# Side-chain replacements in a minibinder for spermatogenesis-associated protein 4

The starting design is a helical minibinder of 68 residues that lays its first two helices against spermatogenesis-associated protein 4 from Cnidaria, possibly a single domain of it. All structures and outcomes here are computed predictions, with nothing measured at the bench.

Target: MAHVLPREVLKWLQSLELSYPIHNSKRDFSNGYLIAEIFSWYYPQEIQIHMFQNGKSIESKISNWSLLQKLFNRLAFNIPKEEIDATIHCKSGAAVLLLQRIYMTLTQRSVPAFVESDIDF

Starting design: SLSPEEVERYRRILKRELRAYIQRARPEGRVAEKVDLVVEVAEEFDELVRRGELTPETFERLLAKLSQ

This is the structural model for those sequences.
Amino acid sequence: MAHVLPREVLKWLQSLELSYPIHNSKRDFSNGYLIAEIFSWYYPQEIQIHMFQNGKSIESKISNWSLLQKLFNRLAFNIPKEEIDATIHCKSGAAVLLLQRIYMTLTQRSVPAFVESDIDF
Amino acid sequence: SLSPEEVERYRRILKRELRAYIQRARPEGRVAEKVDLVVEVAEEFDELVRRGELTPETFERLLAKLSQ
Repeated sequence: MAHVLPREVLKWLQSLELSYPIHNSKRDFSNGYLIAEIFSWYYPQEIQIHMFQNGKSIESKISNWSLLQKLFNRLAFNIPKEEIDATIHCKSGAAVLLLQRIYMTLTQRSVPAFVESDIDF
Repeated sequence: SLSPEEVERYRRILKRELRAYIQRARPEGRVAEKVDLVVEVAEEFDELVRRGELTPETFERLLAKLSQ
């Protein structure tokens, strides 16, 4: 069963006016481009969005996620590698879990319904 | 009422102002309290567009919330 974004996370994402629509979160966040765009709202001097490609090729995904992992290291944003890999491979629920972690980190707010153990990759 | 092109011009201005608002908040360590206002303002803009109530005056009142 596919996971659903919490309402407050979805409202937050919608307020960012991202460059591409979100129709299917597991597919749309797989290449890392929208993740980079979200971080550009909070850390514009740490990320050069023109270096990212909104493409489906494995080369685009590898390039984008390499840049994102360097950014995450600089910001001490600790995401389990299994969650990154699951997101890259479009696993059910992976993007939803990742977005909840990003929401909590960037906005300094909690997600009351967040239960990490409910996600099985 | 405003044309679709005029609405999109206001939407681009709003996005720029909301980004600047959040980016100022991050160094101050006040992001959590300011995210609520960003979401509220973005939702209110969409409501004004939906109701056909977006005007230069209503848009300026909306942006004024970011100065408080």

Binder helix 1 runs from target Glu17 across Trp41 and Tyr42 to Pro44. Helix 2 meets the target's Thr107 to Arg109 segment and continues past its Lys11 and Ser15. This is the first working design, on which replacements are made until another outranks it.

## R19N and Q23F

In binder helix 1, Arg19 hydrogen-bonds to target Ser40 and rests on Trp41, while Gln23 bonds to the Trp41 backbone and touches Pro44. With both replaced, the design ranks far worse and cannot be placed reliably on the target. Asparagine may be too short, and a phenylalanine ring cannot supply the hydrogen bond, but their effects are not separated.

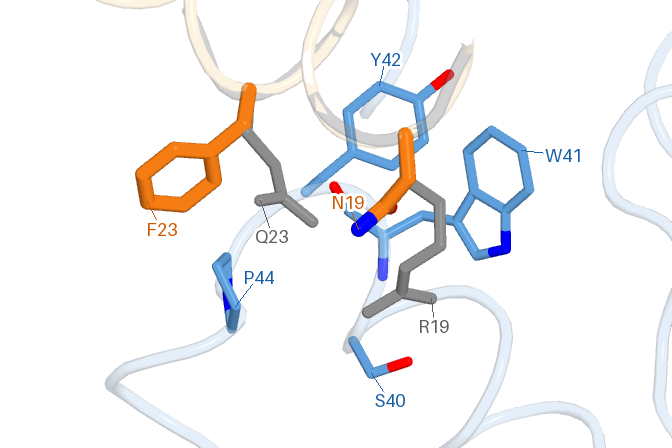
R19N and Q23F overlaid on the earlier pose, with old side chains gray, new ones orange, and target Ser40, Trp41, Tyr42 and Pro44 blue. Each close-up shows one of several predicted models, with close polar atoms joined by dashes; the description keeps to bonds found in a majority of the models.

## A32N

Binder Ala32, in helix 2, touches target Gln108 and bonds backbone to backbone with Thr107. Predicted binding is much weaker with asparagine, and no dependable pose emerges. Such a close backbone approach probably leaves little room for a larger side chain.

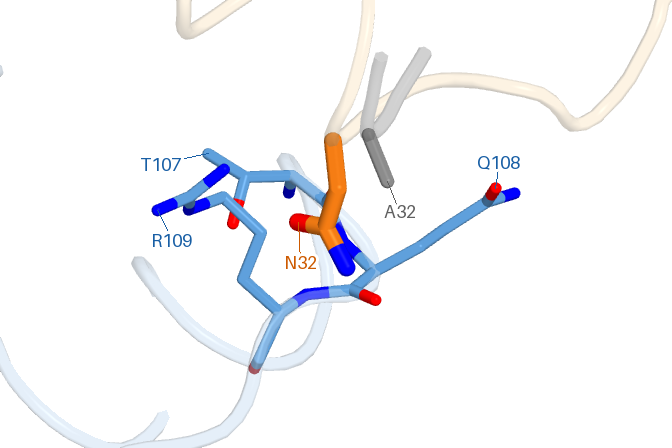
A32N overlaid on the earlier pose, beside target Thr107, Gln108 and Arg109.

## Q23L and V35W

Leucine replaces binder Gln23, the partner of target Trp41 and Pro44, and tryptophan replaces Val35, which sits in helix 2 against target Thr107 and Arg109. The pair scores far below the working design, and its placement is uncertain. A lost hydrogen bond, crowding by the indole ring, or both could be responsible.

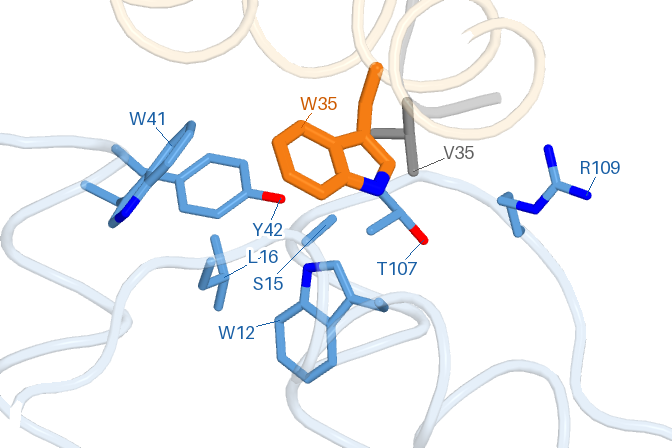
V35W among target Trp12, Ser15, Leu16, Trp41, Tyr42, Thr107 and Arg109.

## V35D

Binder Val35 becomes aspartate, putting a negative charge beside target Thr107 and Arg109. The replacement is predicted to be very harmful, leaving no trustworthy pose. Despite the nearby arginine, the site seems to suit compact nonpolar packing, and burying a carboxylate is costly.

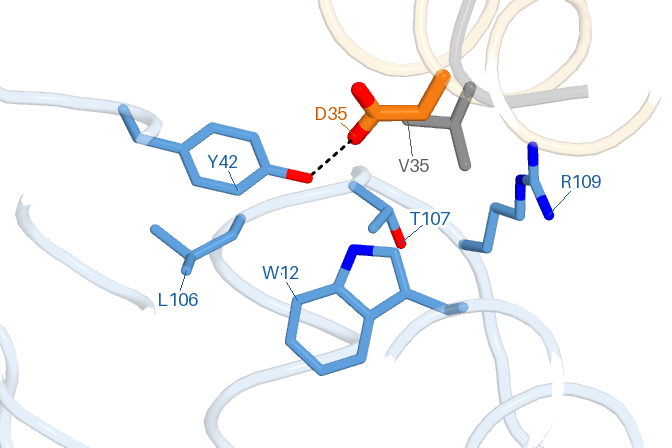
V35D with target Trp12, Tyr42, Leu106, Thr107 and Arg109.

## R19D and A32L

This design reverses the charge of binder Arg19, by target Ser40 and Trp41, and enlarges Ala32, by target Thr107 and Gln108. It ranks much lower, with no settled docking. Aspartate lacks arginine's reach and leucine may crowd the backbone contact; either could be enough.

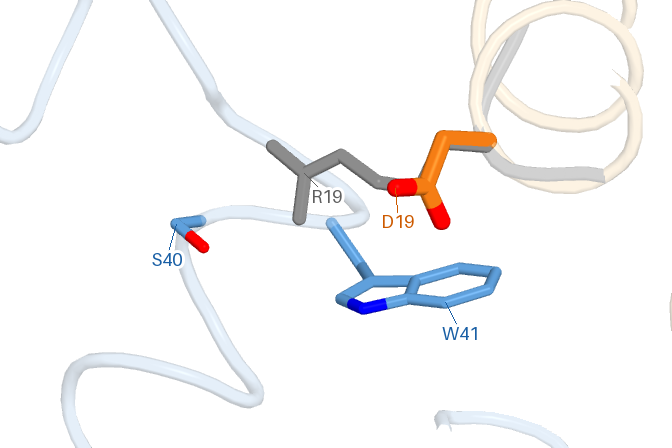
R19D overlaid on the earlier pose, near target Ser40 and Trp41.

## A32S and L37T

Binder Ala32 gains a hydroxyl next to target Thr107 and Gln108, and Leu37, a helix 2 residue without lasting target contact, becomes threonine. The result ranks better and becomes the working design. Ser32 keeps alanine's contacts and adds a backbone hydrogen bond to target Arg109, while Thr37 stays off the interface. Serine is plausibly small enough to fit, though the gain belongs to the pair.

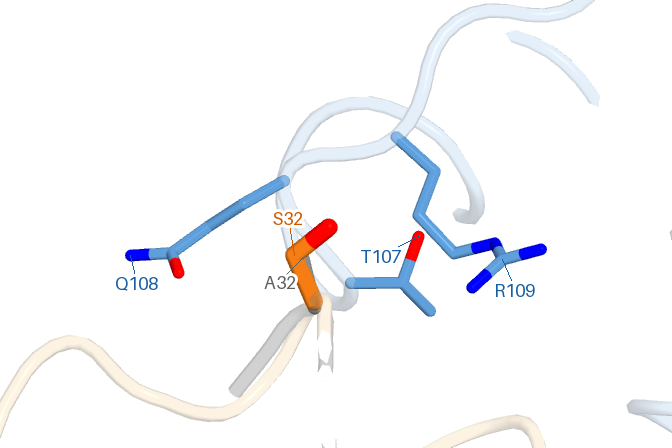
A32S with target Thr107, Gln108 and Arg109.

## S32G

Glycine removes the side chain of binder Ser32, which lies against target Gln108. Predicted binding is weaker, so serine stays. The backbone bonds to target Thr107 and Arg109 survive, but the Gln108 packing goes. A small side chain appears preferable to none, and glycine may also loosen the helix.

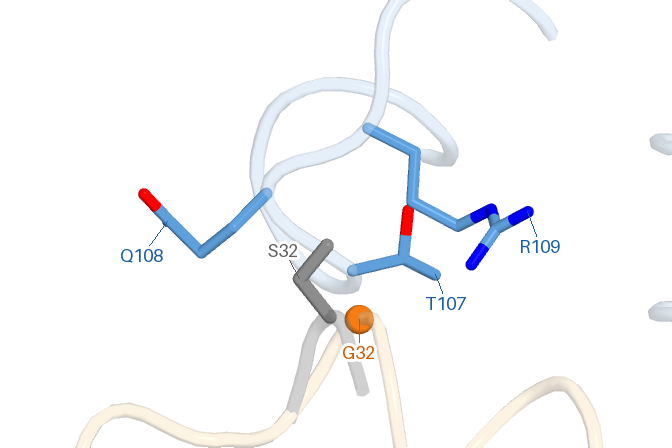
S32G with target Thr107, Gln108 and Arg109.

## V31Q

Binder Val31, in helix 2, touches only target Thr107. With glutamine there, the design scores above the working design and takes its place. Gln31 lies against target Tyr42, Thr107 and Gln108, and its backbone bonds to Gln108, so longer reach is a likely benefit. Elsewhere, binder Ile22 picks up target Trp41 and binder Ser32 settles against Arg109, while binder Arg26 loses hold of target Tyr42 and Tyr43.

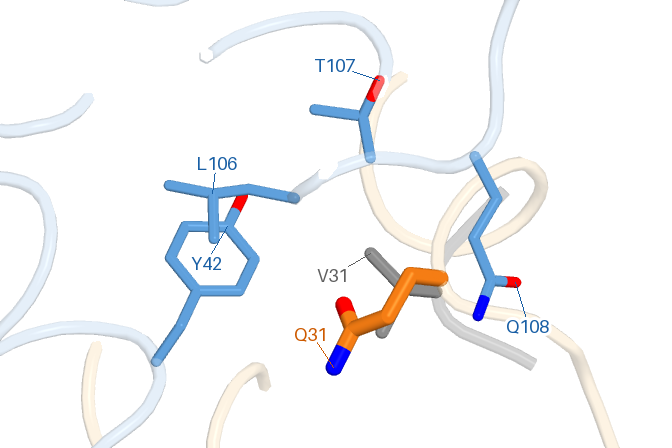
V31Q with target Tyr42, Leu106, Thr107 and Gln108.

## Y10L and R26V

Neither Tyr10 nor Arg26, both in binder helix 1, has a steady target partner in the working design. Replacing them is predicted to be helpful, and both changes carry forward. Val26 nestles against target Tyr42 and Tyr43, while Leu10 remains uninvolved. Binder Gln31 now bonds to target Gln108 through its side chain instead of its backbone, and binder Ser32 gives up its Arg109 packing. Nonpolar contact with the tyrosines may explain the gain, but Y10L could contribute.

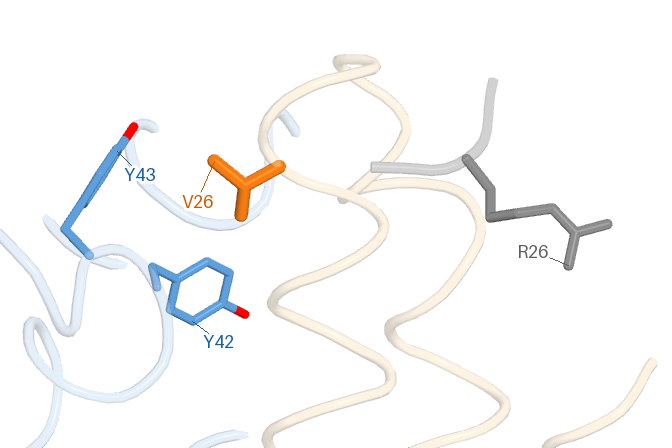
R26V near target Tyr42 and Tyr43, with the old binder overlaid on the new pose.

## I13R and Y21F

Binder Ile13 and Tyr21 lie in helix 1, outside the interface. The design with arginine and phenylalanine ranks about the same and is not kept. Neither new residue engages the target, which probably explains the tie.

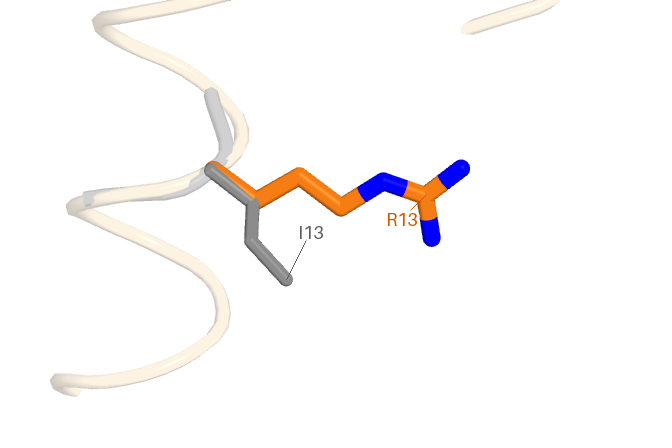
I13R, with no target residue close enough to draw.

## V26A and V39I

Binder Val26 shrinks beside target Tyr42 and Tyr43, while Val39 in helix 2 grows beside target Lys11. Predicted binding is far weaker, and the pose becomes unreliable. Alanine may leave the tyrosines uncovered, or isoleucine may overfill its site.

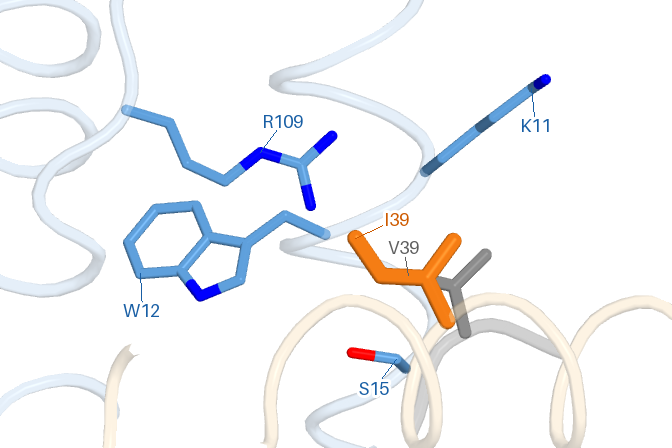
V39I with target Lys11, Trp12, Ser15 and Arg109.

## V7I

Binder Val7, early in helix 1, has no persistent target contact. Isoleucine is predicted to be harmless but brings no gain, so valine stays. The extra carbon apparently finds nothing on the target to touch.

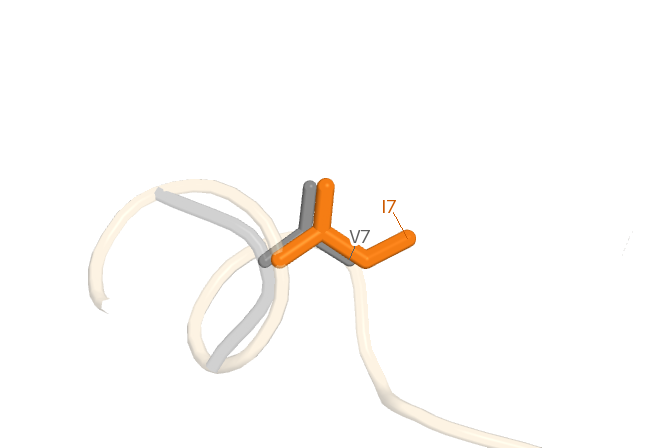
V7I, with no target residue in drawing range.

## E40D and T58K

Binder Glu40 in helix 2 and Thr58 in helix 3 both lack regular target partners. Their replacement scores about level with the working design, which stands. Asp40 and Lys58 are equally unengaged, so the shorter acid and added charge seem to matter little.

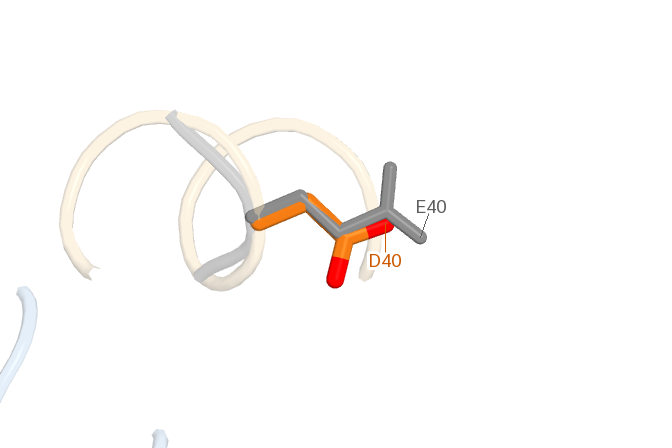
E40D, with no target residue near enough to show.

## E44T and Q68N

These replacements affect binder Glu44 in helix 2 and the terminal Gln68, neither part of the interface. Predicted binding is essentially unchanged, and the pair is set aside. Both sites remain polar and free of steady target contact, a likely reason.

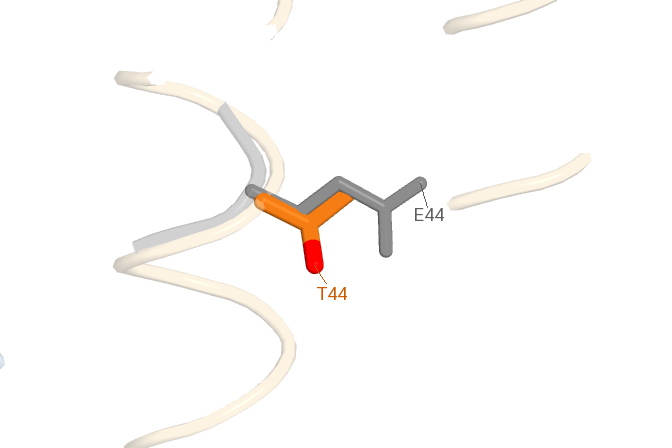
E44T, with no target residue close enough to appear.

## Y21F

Binder Tyr21, which has no stable target contact, now loses its hydroxyl as the sole change. The ranking hardly moves, and tyrosine is retained. Phe21 gains no partner, and the hydroxyl appears dispensable.

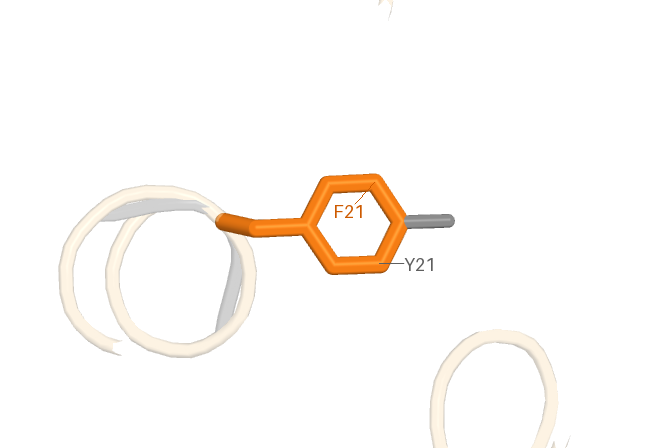
Y21F, with no target residue near enough to draw.

## D36E and V38Y

In binder helix 2, Asp36 forms a salt bridge with target Arg109, and Val38 only grazes target Ser15. With glutamate and tyrosine, the design ranks far lower. Tyr38 bonds to the Ser15 backbone and presses against target Ser15 and Leu16, and binder Glu43 adds packing with target Lys11. However, Glu36 scarcely reaches Arg109. In helix 1, Lys15 loses its salt bridge to target Glu37, Arg19 its bond to the Ser40 side chain, and Ile22 its Trp41 contact. The bulky ring may shift the binder, though the longer acid could be costly in itself.

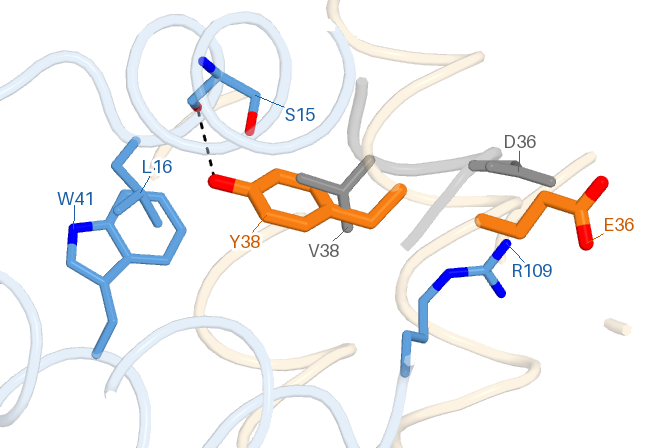
V38Y and D36E with target Ser15, Leu16, Trp41 and Arg109.

## The final design

The best design carries Y10L, R26V, V31Q, A32S and L37T. It ranks far above the start, and its interface is predicted with confidence.

Final design: SLSPEEVERLRRILKRELRAYIQRAVPEGRQSEKVDTVVEVAEEFDELVRRGELTPETFERLLAKLSQ

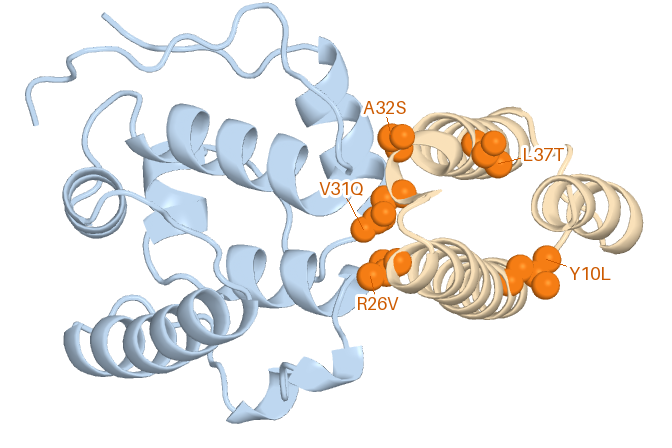
The final complex, with the target pale blue, the binder pale orange, and side chains that differ from the start as orange spheres.

## What this target wants from a binder

Along binder helix 1, the predictions favor nonpolar Leu18, Ile22 and Val26 over the target's aromatic stretch from Trp41 to Tyr43. Long polar side chains accompany them: Arg19 and Gln23 hydrogen-bond to target Ser40 and Trp41, while Arg11 and Lys15, never varied, pair with target Glu17 and Glu37.

Along helix 2, they favor a far-reaching glutamine at 31, a small residue such as serine at 32, and a compact valine at 35, all against target Thr107 to Arg109. The best design also retains acidic Asp36 and Glu43 opposite target Arg109 and Lys11, and small Val39 and Ala42 against target Lys11 and Ser15.

The predictions disfavor asparagine or glycine at binder position 32 and aspartate at 35. Paired replacements also suggest caution about changing Arg19, Gln23 or Asp36, trimming Val26, or adding bulk at 35, 38 or 39. Replacements confined to sites outside the interface leave predicted binding about where it is.